# A nanobody against a methyltransferase small domain-containing protein

The target, methyltransferase small domain-containing protein: MSSTNRGTVRNADDYYVTPQTMIDTFLSHFLVEFSLPKDSVILDPSAGGCDKHEASYPAVLAQYGFNRVDSWDIREDSRAECKGIDFTNPNTIHPFSYDAVITNPPFKLADEFTYQALEMVREGGFVVMLQRLNWLGSQKRHAMWQELPLVAVFVHSKRPGFNPEKPNLTDSTEYAHFVFCKGAEPDARLFVI

The starting nanobody, numbered sequentially along its chain: EVQLVESGGGLVQPGGSLRLSCAASGFTISSYDMSWVRQAPGKGLEWIGRIYLAGHILYNPSLKSLVTISRDNSKNTLYLQMNSLRAEDTATYYCARSENPLRRGGNAQVIWGQGTTVTVSS

The two are predicted to dock like this:
């Protein structure tokens, strides 16, 4: 069986894991501010995980009682239910199939993931992207920010450590969960959590 | 007045290529989401693709290998390049303007052009 790994080098990022405590902090605040019923159908299109580590968002979502979570990943060695899926490929679009898409996308693909995810959620559905706070601060993205239906930014006071073998080695910058709502009025709220 | 005028349709042989144009007036095309849609005789509307305000392009997966959407902001014109045309690509082709449906949702207005007819026949 061919294991062609297009456009991805797996070496340094094999152990990149979103901290479950970060997701728990986000969800505990998000679910106070926004309605996402427990029977919602949720997708994580870059679920991650490996032999030693659970897929972070699916695991925490299950703890919150969300039992309809689909997990995809491009990596064949991930813990995703569906592997080898390039979410930026338009063949992956299933319009209006999800109540929410919640994920930590590959760093360089956040813009593409966001547009794709917004096509896949229903009207009023949520798209949640974990991204560096400076995602907002780019002239080349100015038009994108005029267009996207951003409704909240949940800024994490605690910087994350993404290498589970070195949990005290935190990233050098601030992260936020960016929340979009398909079809929403232009109104974005800022939360520090 | 806001107006969209498609052109470039006509008769083409199977395997051929064709470039459709959509000239916009009364507004700036780079300020809106723009789409191409087609309707084969006796069939419903089939979405071809969309170019978002910010420049991202999304295609109907079944057509992606056959079509390319572009825009020329200096000419206020949207383009559809079609290659390897088949008889089933015979249709009337429309361009459309949307008022940011990602934010406006069901309240987004859509403005349609008059359409241009493409016939693929030996």
């Amino acid at each position: 069986m061919s294991s062609t790994n297009r456009g991805t080098v797996r070496n340094a990022d094999d152990y990149y894991v979103t901290p479950q405590t970060m997701i728990d902090t986000f969800l505990s605040h998000f679910l106070v501010e926004f309605s996402l019923p427990k029977d919602s159908v949720i997708l994580d299109p870059s679920a991650g995980g490996c032999d030693k580590h659970e897929a972070s968002y699916p695991a925490v979502l299950a703890q919150y009682g969300f039992n309809r979570v689909d997990s995809w990943d491009i990596r064949e060695d991930s813990r995703a239910e569906c592997k080898g899926i390039d979410f930026t490929n338009p063949n992956t679009i299933h319009p209006f199939s999800y109540d929410a898409v919640i994920t930590n996308p590959p760093f360089k693909l956040a813009d593409e993931f966001t547009y794709q995810a917004l096509e896949m959620v229903r009207e009023g559905g949520f798209v949640v992207m974990l991204q560096r706070l400076n995602w907002l601060g780019s002239q080349k993205r100015h038009a994108m920010w005029q267009e996207l239906p951003l409704v909240a930014v949940f800024v994490h006071s605690k910087r994350p450590g993404f290498n589970p073998e070195k949990p005290n080695l935190t990233d050098s910058t601030e992260y936020a969960h960016f929340v979009f709502c398909k079809g929403a009025e232009p109104d974005a709220r800022l939360f520090v959590i | 007045e806001v107006q969209l005028v498609e052109s470039g349709g006509g008769l083409v042989q199977p395997g051929g290529s064709l470039r459709l144009s959509c000239a916009a007036s009364g507004f700036t095309i780079s300020s809106y989401d723009m789409s191409w849609v087609r309707q084969a005789p006796g069939k419903g509307l089939e979405w071809i693709g969309r170019i978002y305000l910010a420049g991202h392009i999304l295609y109907n997966p079944s057509l992606k290998s056959l079509v390319t959407i572009s825009r020329d902001n200096s000419k206020n014109t949207l383009y559809l390049q079609m290659n390897s045309l088949r008889a089933e690509d015979t249709a009337t082709y429309y361009c459309a303007r949307s008022e940011n449906p990602l934010r406006r949702g069901g309240n987004a207005q859509v403005i349609w052009g008059q359409g241009t007819t493409v016939t693929v026949s030996s």

Nothing here is measured; every structure and outcome is a computed prediction.

## CDR2 and CDR3 around the target's Tyr115 and Glu147

Does the Ala54→Ser/Leu102→Phe design bind more tightly or more loosely than the starting nanobody?

Prediction: More loosely. In the starting binder, Ala54 of CDR2 rests against the target's Ala143 and Met144, while Leu102 of CDR3 lies among the target's Tyr115, Leu118 and Pro149. Both substitutions add bulk, but the variant cannot be placed reliably, and neither can be blamed alone. The starting nanobody remains the incumbent, the best design so far.

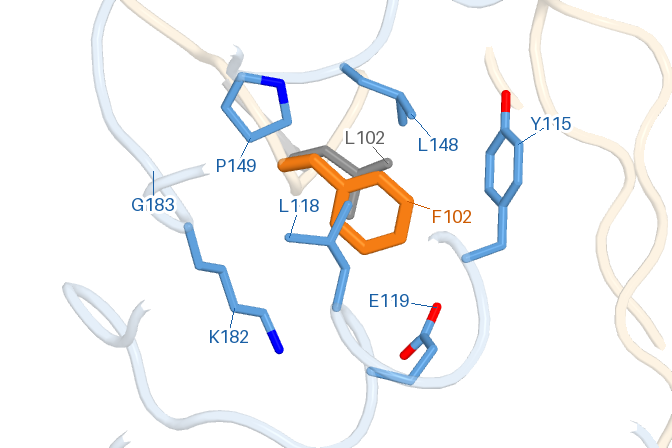
Leu102→Phe beside the target's Tyr115, Leu118 and Pro149, with the old side chain gray, the new one orange and target residues blue. Throughout, dashed lines are the polar contacts of just the one model drawn; only those that persist from model to model count as bonds in the text.

What is the net effect on binding of Asn100→Val?

Prediction: A net loss. Asn100 in CDR3 touches the target's Glu147 and hydrogen-bonds to its backbone. A valine side chain cannot make that bond, a plausible reason for the loss, although the new binding mode is uncertain.

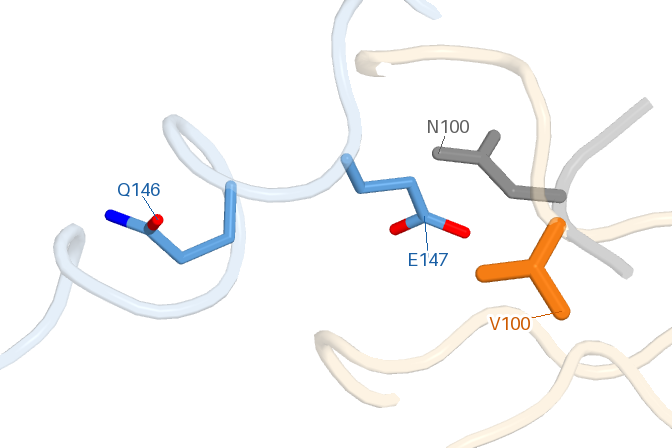
Asn100→Val, overlaid on the earlier pose, near the target's Gln146 and Glu147.

With Asn100→Ser/Leu102→Gly, is binding tightened or loosened?

Prediction: Loosened. No dependable model of this complex emerges. Serine may be too short to reach the backbone of the target's Glu147, and glycine removes the side chain that met the target's Tyr115, Leu118 and Pro149. Either change could be responsible.

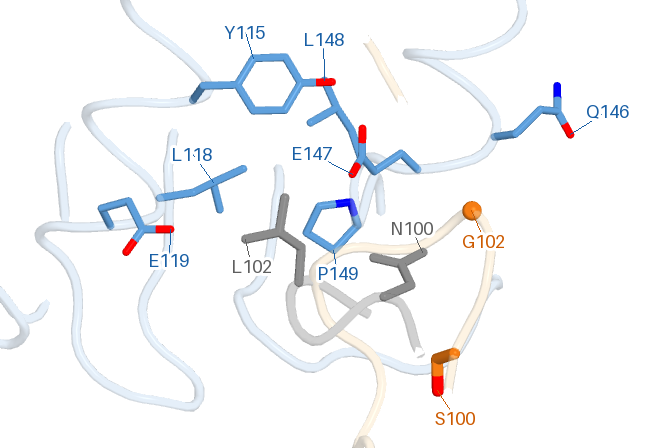
Asn100→Ser/Leu102→Gly, overlaid on the earlier pose, with the target's Tyr115, Leu118, Glu147 and Pro149.

Is Tyr52→Phe/Arg103→Tyr an improvement over the incumbent?

Prediction: No, a step backward. Tyr52 in CDR2 hydrogen-bonds to the target's Glu119, and Arg103 in CDR3 to the target's backbone at Trp145, Gln146 and Leu148. Phenylalanine lacks the hydroxyl, and tyrosine lacks arginine's spread of hydrogen-bond donors. Both losses may matter, but the variant's placement is unresolved.

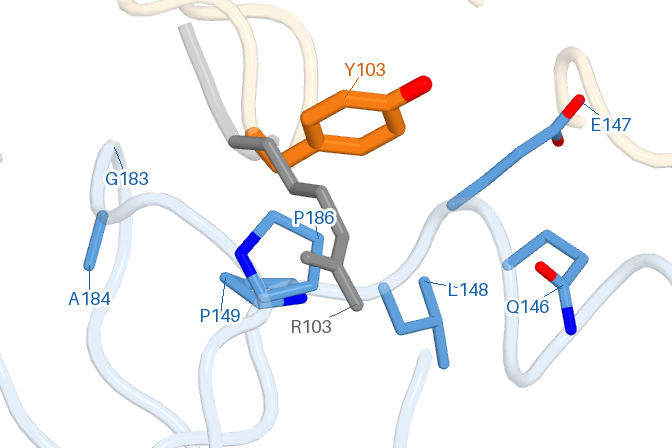
Arg103→Tyr beside the target's Gln146, Leu148, Ala184 and Pro186.

Which tag fits Tyr52→Asn: better, worse or tie?

Prediction: Worse. Besides bonding to the target's Glu119, the binder's Tyr52 lays its ring against the target's Tyr115 and Glu147. Asparagine is polar but probably too short to span this site, though no reliable structure confirms that. The starting nanobody is still the incumbent.

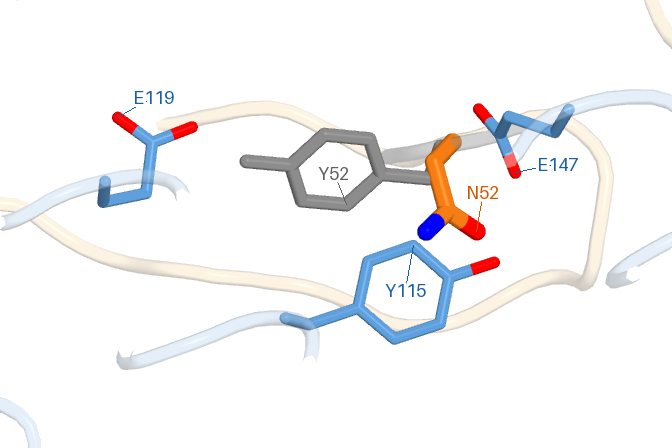
Tyr52→Asn, overlaid on the earlier pose, with the target's Tyr115, Glu119 and Glu147.

## CDR2 and the target's helices

Does the Ala54→Ser/His56→Phe design bind more tightly or more loosely than the incumbent?

Prediction: Far more tightly, and it becomes the incumbent. The binder's Ser54 keeps alanine's backbone hydrogen bond to the target's Glu147 and adds side-chain bonds to Tyr115 and Glu147. Where the binder's His56 met only the target's Tyr115, Phe56 also covers Asp111 and Glu112, suggesting that a nonpolar ring suits the carbon surface of this helix. The framework's Trp47 also gains contact with the target's Pro90 and Asn91. This design alone cannot divide the credit between the substitutions.

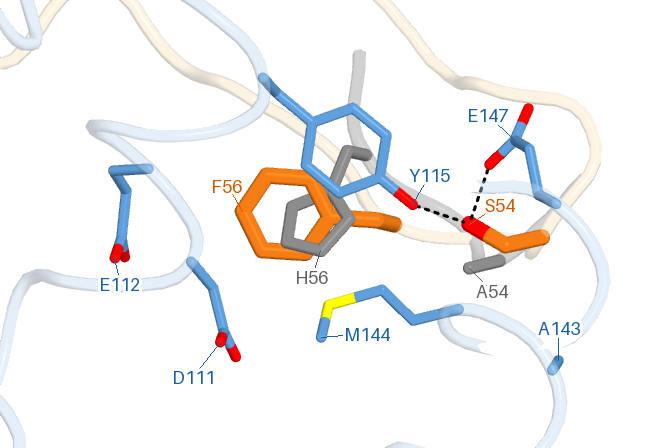
Ala54→Ser/His56→Phe with the target's Asp111, Glu112, Tyr115, Ala143 and Glu147.

What is the net effect on binding of Leu53→Asn/Phe56→Asn?

Prediction: A large net loss. The binder's Leu53 bonds to the target's Glu147 through its backbone, which asparagine could also do. Asparagine cannot, however, replace the ring lying over the target's Asp111, Glu112 and Tyr115. That makes position 56 the likelier cause, but the substitutions come together and yield no trustworthy pose.

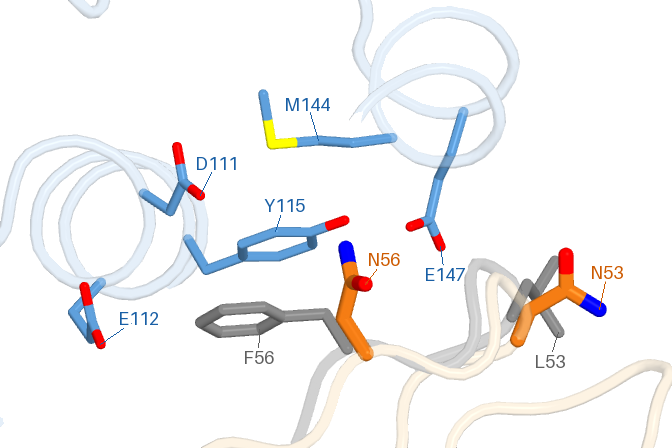
Leu53→Asn/Phe56→Asn, overlaid on the earlier pose, with the target's Asp111, Glu112, Tyr115 and Glu147.

With Ser54→Ala/Glu99→Pro, is binding tightened or loosened?

Prediction: Seemingly neither, so the incumbent stays. Alanine gives up serine's side-chain hydrogen bonds but still touches the target's Ala143 and Glu147 and keeps the backbone bond. Binder position 99 has no lasting target contact with either residue. Unless proline offsets a loss, the serine hydroxyl adds little, which points to Phe56 as the main source of the earlier gain.

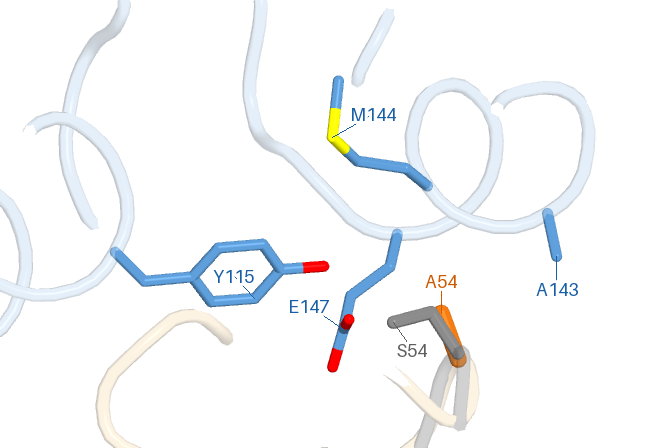
Ser54→Ala beside the target's Tyr115, Ala143 and Glu147.

Is Ser54→Arg an improvement over the incumbent?

Prediction: No, a long step backward. A positive charge might seem suited to the target's Glu147, but the binder's Ser54 sits close against that residue, Tyr115 and Ala143. Arginine is probably too large for the space, although its complex cannot be modelled with confidence.

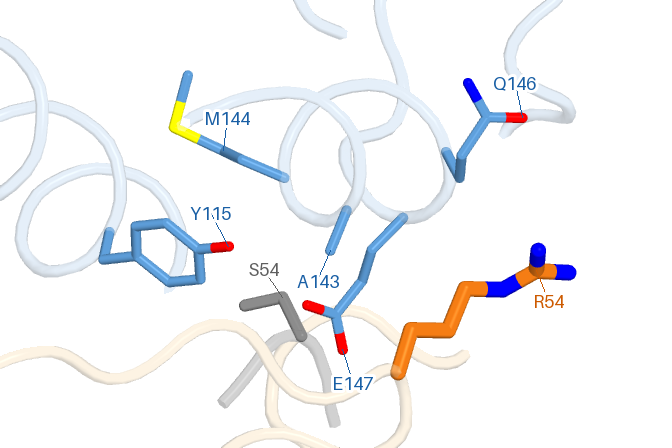
Ser54→Arg with the target's Tyr115, Ala143, Gln146 and Glu147.

Which tag fits Ser54→Tyr: better, worse or tie?

Prediction: Worse. Tyrosine lies against the target's Ala143, Gln146 and Glu147 and keeps the backbone bond, but serine's side-chain bonds disappear. A new salt bridge from the binder's Lys64 to the target's Glu112 does not rescue the design. Since alanine appears tolerated here, bulk is a likelier explanation than the missing bonds.

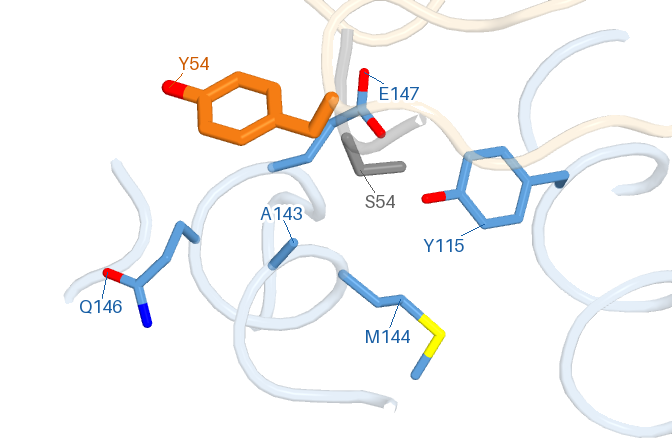
Ser54→Tyr beside the target's Ala143, Gln146 and Glu147.

Does the Phe56→Arg/Arg104→His design bind more tightly or more loosely than the incumbent?

Prediction: Far more loosely. The nanobody adopts a different pose, with its Arg56 against the target's Pro186 instead of the acidic Asp111 and Glu112. The binder's Arg104 only grazed the target's Gly183, and His104 holds no steady contact. Losing the ring is the more plausible cause, though it is not isolated here.

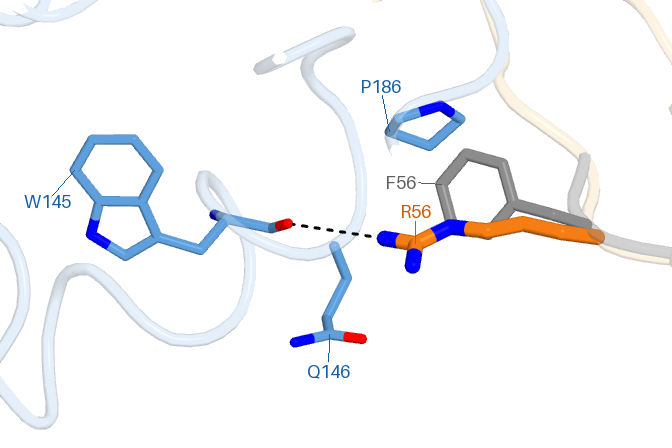
Phe56→Arg, with the old binder overlaid on the new pose, near the target's Trp145, Gln146 and Pro186.

What is the net effect on binding of Phe56→Val?

Prediction: A large net loss. Valine still touches the target's Tyr115 but no longer reaches Asp111 or Glu112. The binder's Trp47 also loses its backbone hydrogen bond to the target's Asn91. This single substitution shows the weight of position 56 and suggests that being hydrophobic is insufficient without the ring's reach.

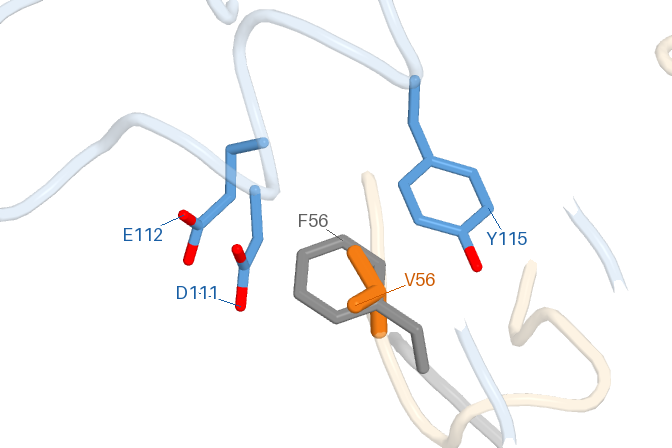
Phe56→Val beside the target's Asp111, Glu112 and Tyr115.

## The CDR3 and CDR2 sites flanking the target's Tyr115

With Leu102→Phe, is binding tightened or loosened?

Prediction: Tightened, and this design becomes the incumbent. Before the substitution, the binder's Leu102 touches the target's Leu118 and Glu147. Phenylalanine keeps those contacts and the backbone bond to the target's Gly183, while extending to Tyr115, Glu119, Leu148 and Pro149. The larger ring appears to fill this partly hydrophobic hollow better. Ser54 and Phe102 together fared worse when the binder still carried His56, so a substitution's value can depend on its companions.

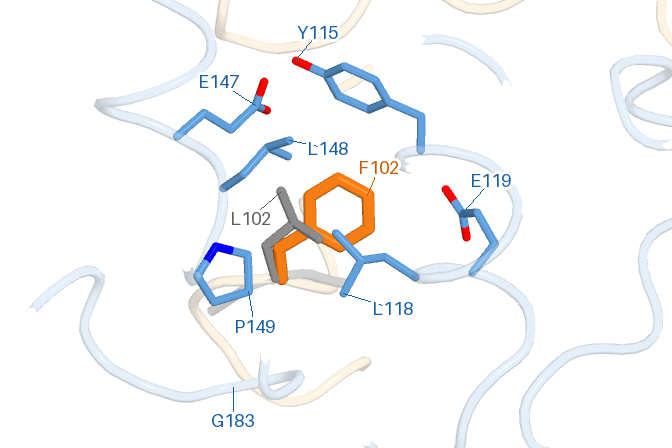
Leu102→Phe among the target's Tyr115, Leu118, Glu119, Glu147, Leu148 and Pro149.

Is Phe56→Leu/Gly106→His an improvement over the incumbent?

Prediction: No, a major step backward. Leucine reaches the target's Asp111 and Tyr115 but misses Glu112, and the binder's Asn100 loses its hydrogen bond to the target's Glu147. Binder position 106 only skims the target before and after. Leucine probably makes a poor stand-in for a flat ring, though histidine may share the blame.

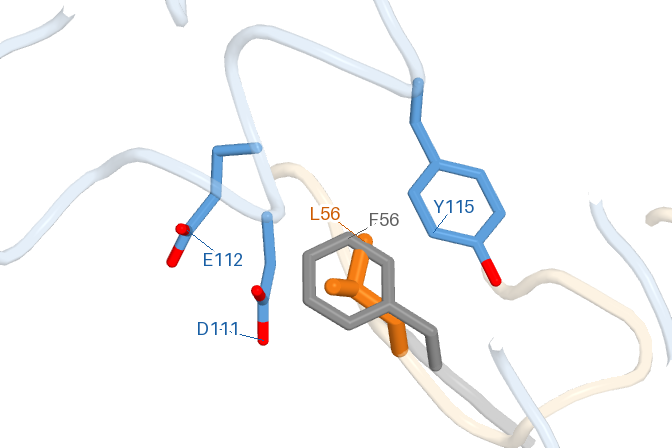
Phe56→Leu with the target's Asp111, Glu112 and Tyr115.

Which tag fits Phe56→Ser: better, worse or tie?

Prediction: Worse, by a wide margin. The pose shifts, and serine leaves the target's Asp111, Glu112 and Tyr115, merely brushing Asp39. The binder's Trp47 also comes away from the target's Pro90 and Asn91. The ring therefore seems to help hold the whole nanobody in position.

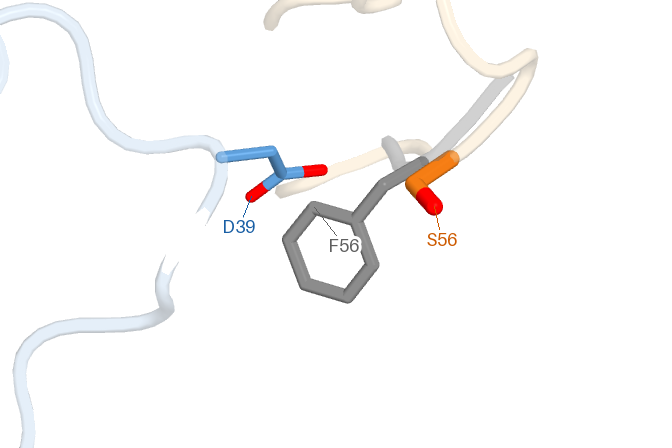
Phe56→Ser, with the old binder overlaid on the new pose, near the target's Asp39.

Does the Phe102→His design bind more tightly or more loosely than the incumbent?

Prediction: More loosely. Histidine stays against the target's Tyr115, Leu118, Leu148 and Pro149, but loses Glu119, Glu147 and the backbone bond to Gly183. The backbone bond from the binder's Leu53 to the target's Glu147 also goes. A smaller, more polar ring probably fills the hollow less well.

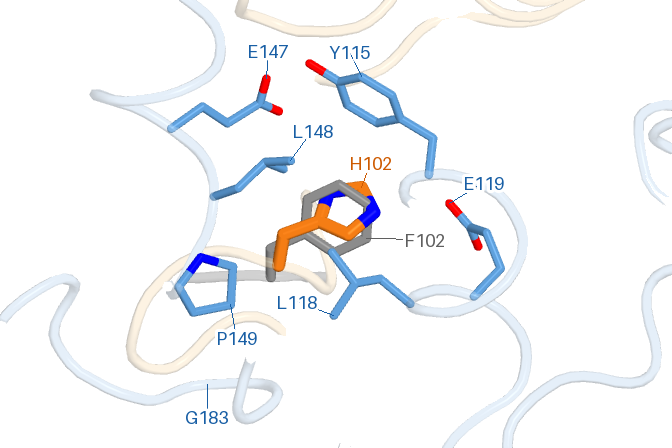
Phe102→His among the target's Tyr115, Leu118, Pro149 and Gly183.

What is the net effect on binding of Phe102→Tyr?

Prediction: A large net loss. Tyrosine keeps phenylalanine's contacts except that with the target's Glu119, and the binder's Leu53 gains packing against the target's Glu147. These modest changes do not explain so large a drop. The added hydroxyl may be crowded, or buried without a partner.

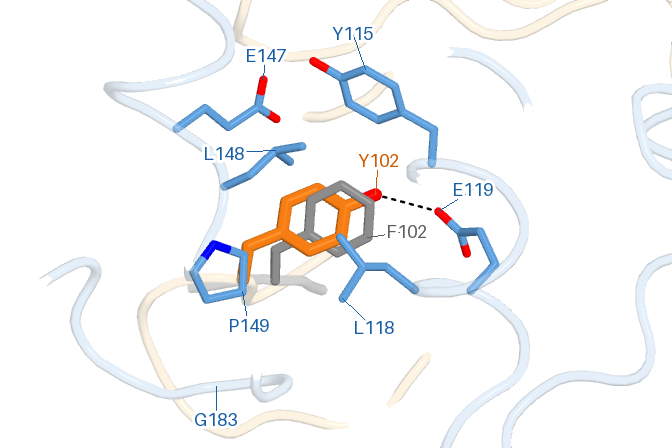
Phe102→Tyr among the target's Tyr115, Leu118, Glu119 and Pro149.

## The interface as a whole

The best design carries Ala54→Ser/His56→Phe/Leu102→Phe. Its interface is modelled with confidence, and it is predicted to bind far better than the starting nanobody.

Its sequence: EVQLVESGGGLVQPGGSLRLSCAASGFTISSYDMSWVRQAPGKGLEWIGRIYLSGFILYNPSLKSLVTISRDNSKNTLYLQMNSLRAEDTATYYCARSENPFRRGGNAQVIWGQGTTVTVSS

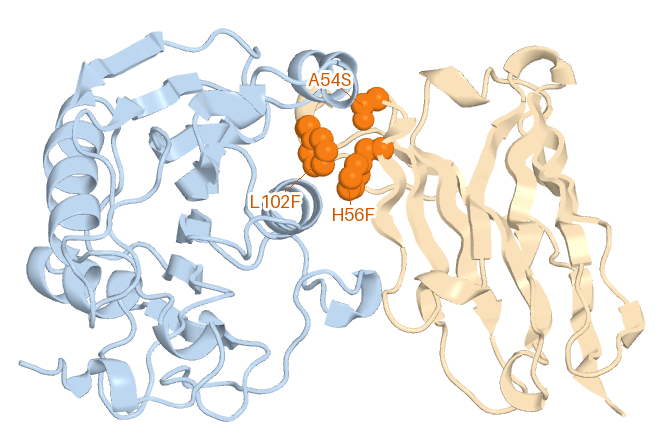
The whole final complex, with the target pale blue, the binder pale orange and the side chains that differ from the start as orange spheres.

The predictions favor phenylalanine at binder positions 56 and 102, both touching the target's Tyr115. Position 56 appears to need a broad nonpolar ring extending over the target's Asp111 and Glu112: every design that replaces it fares far worse. Position 102 prefers the same ring in the hollow by the target's Leu118, Leu148 and Pro149, where phenylalanine outperforms leucine, histidine and tyrosine. Position 54 favors a small residue, serine or apparently alanine, beside the target's Ala143 and Glu147.

The predictions also favor keeping the binder's Tyr52 and Asn100, which hydrogen-bond to the target's Glu119 and Glu147, respectively. The binder's Arg50 forms a salt bridge with the same Glu119, and its framework rests around the target's Pro90, though no substitution tests those residues. The changes to avoid in the binder, by these predictions, are bulk at 54, loss of the ring at 56, a polar ring at 102, and side chains at 52 or 100 that cannot keep those hydrogen bonds.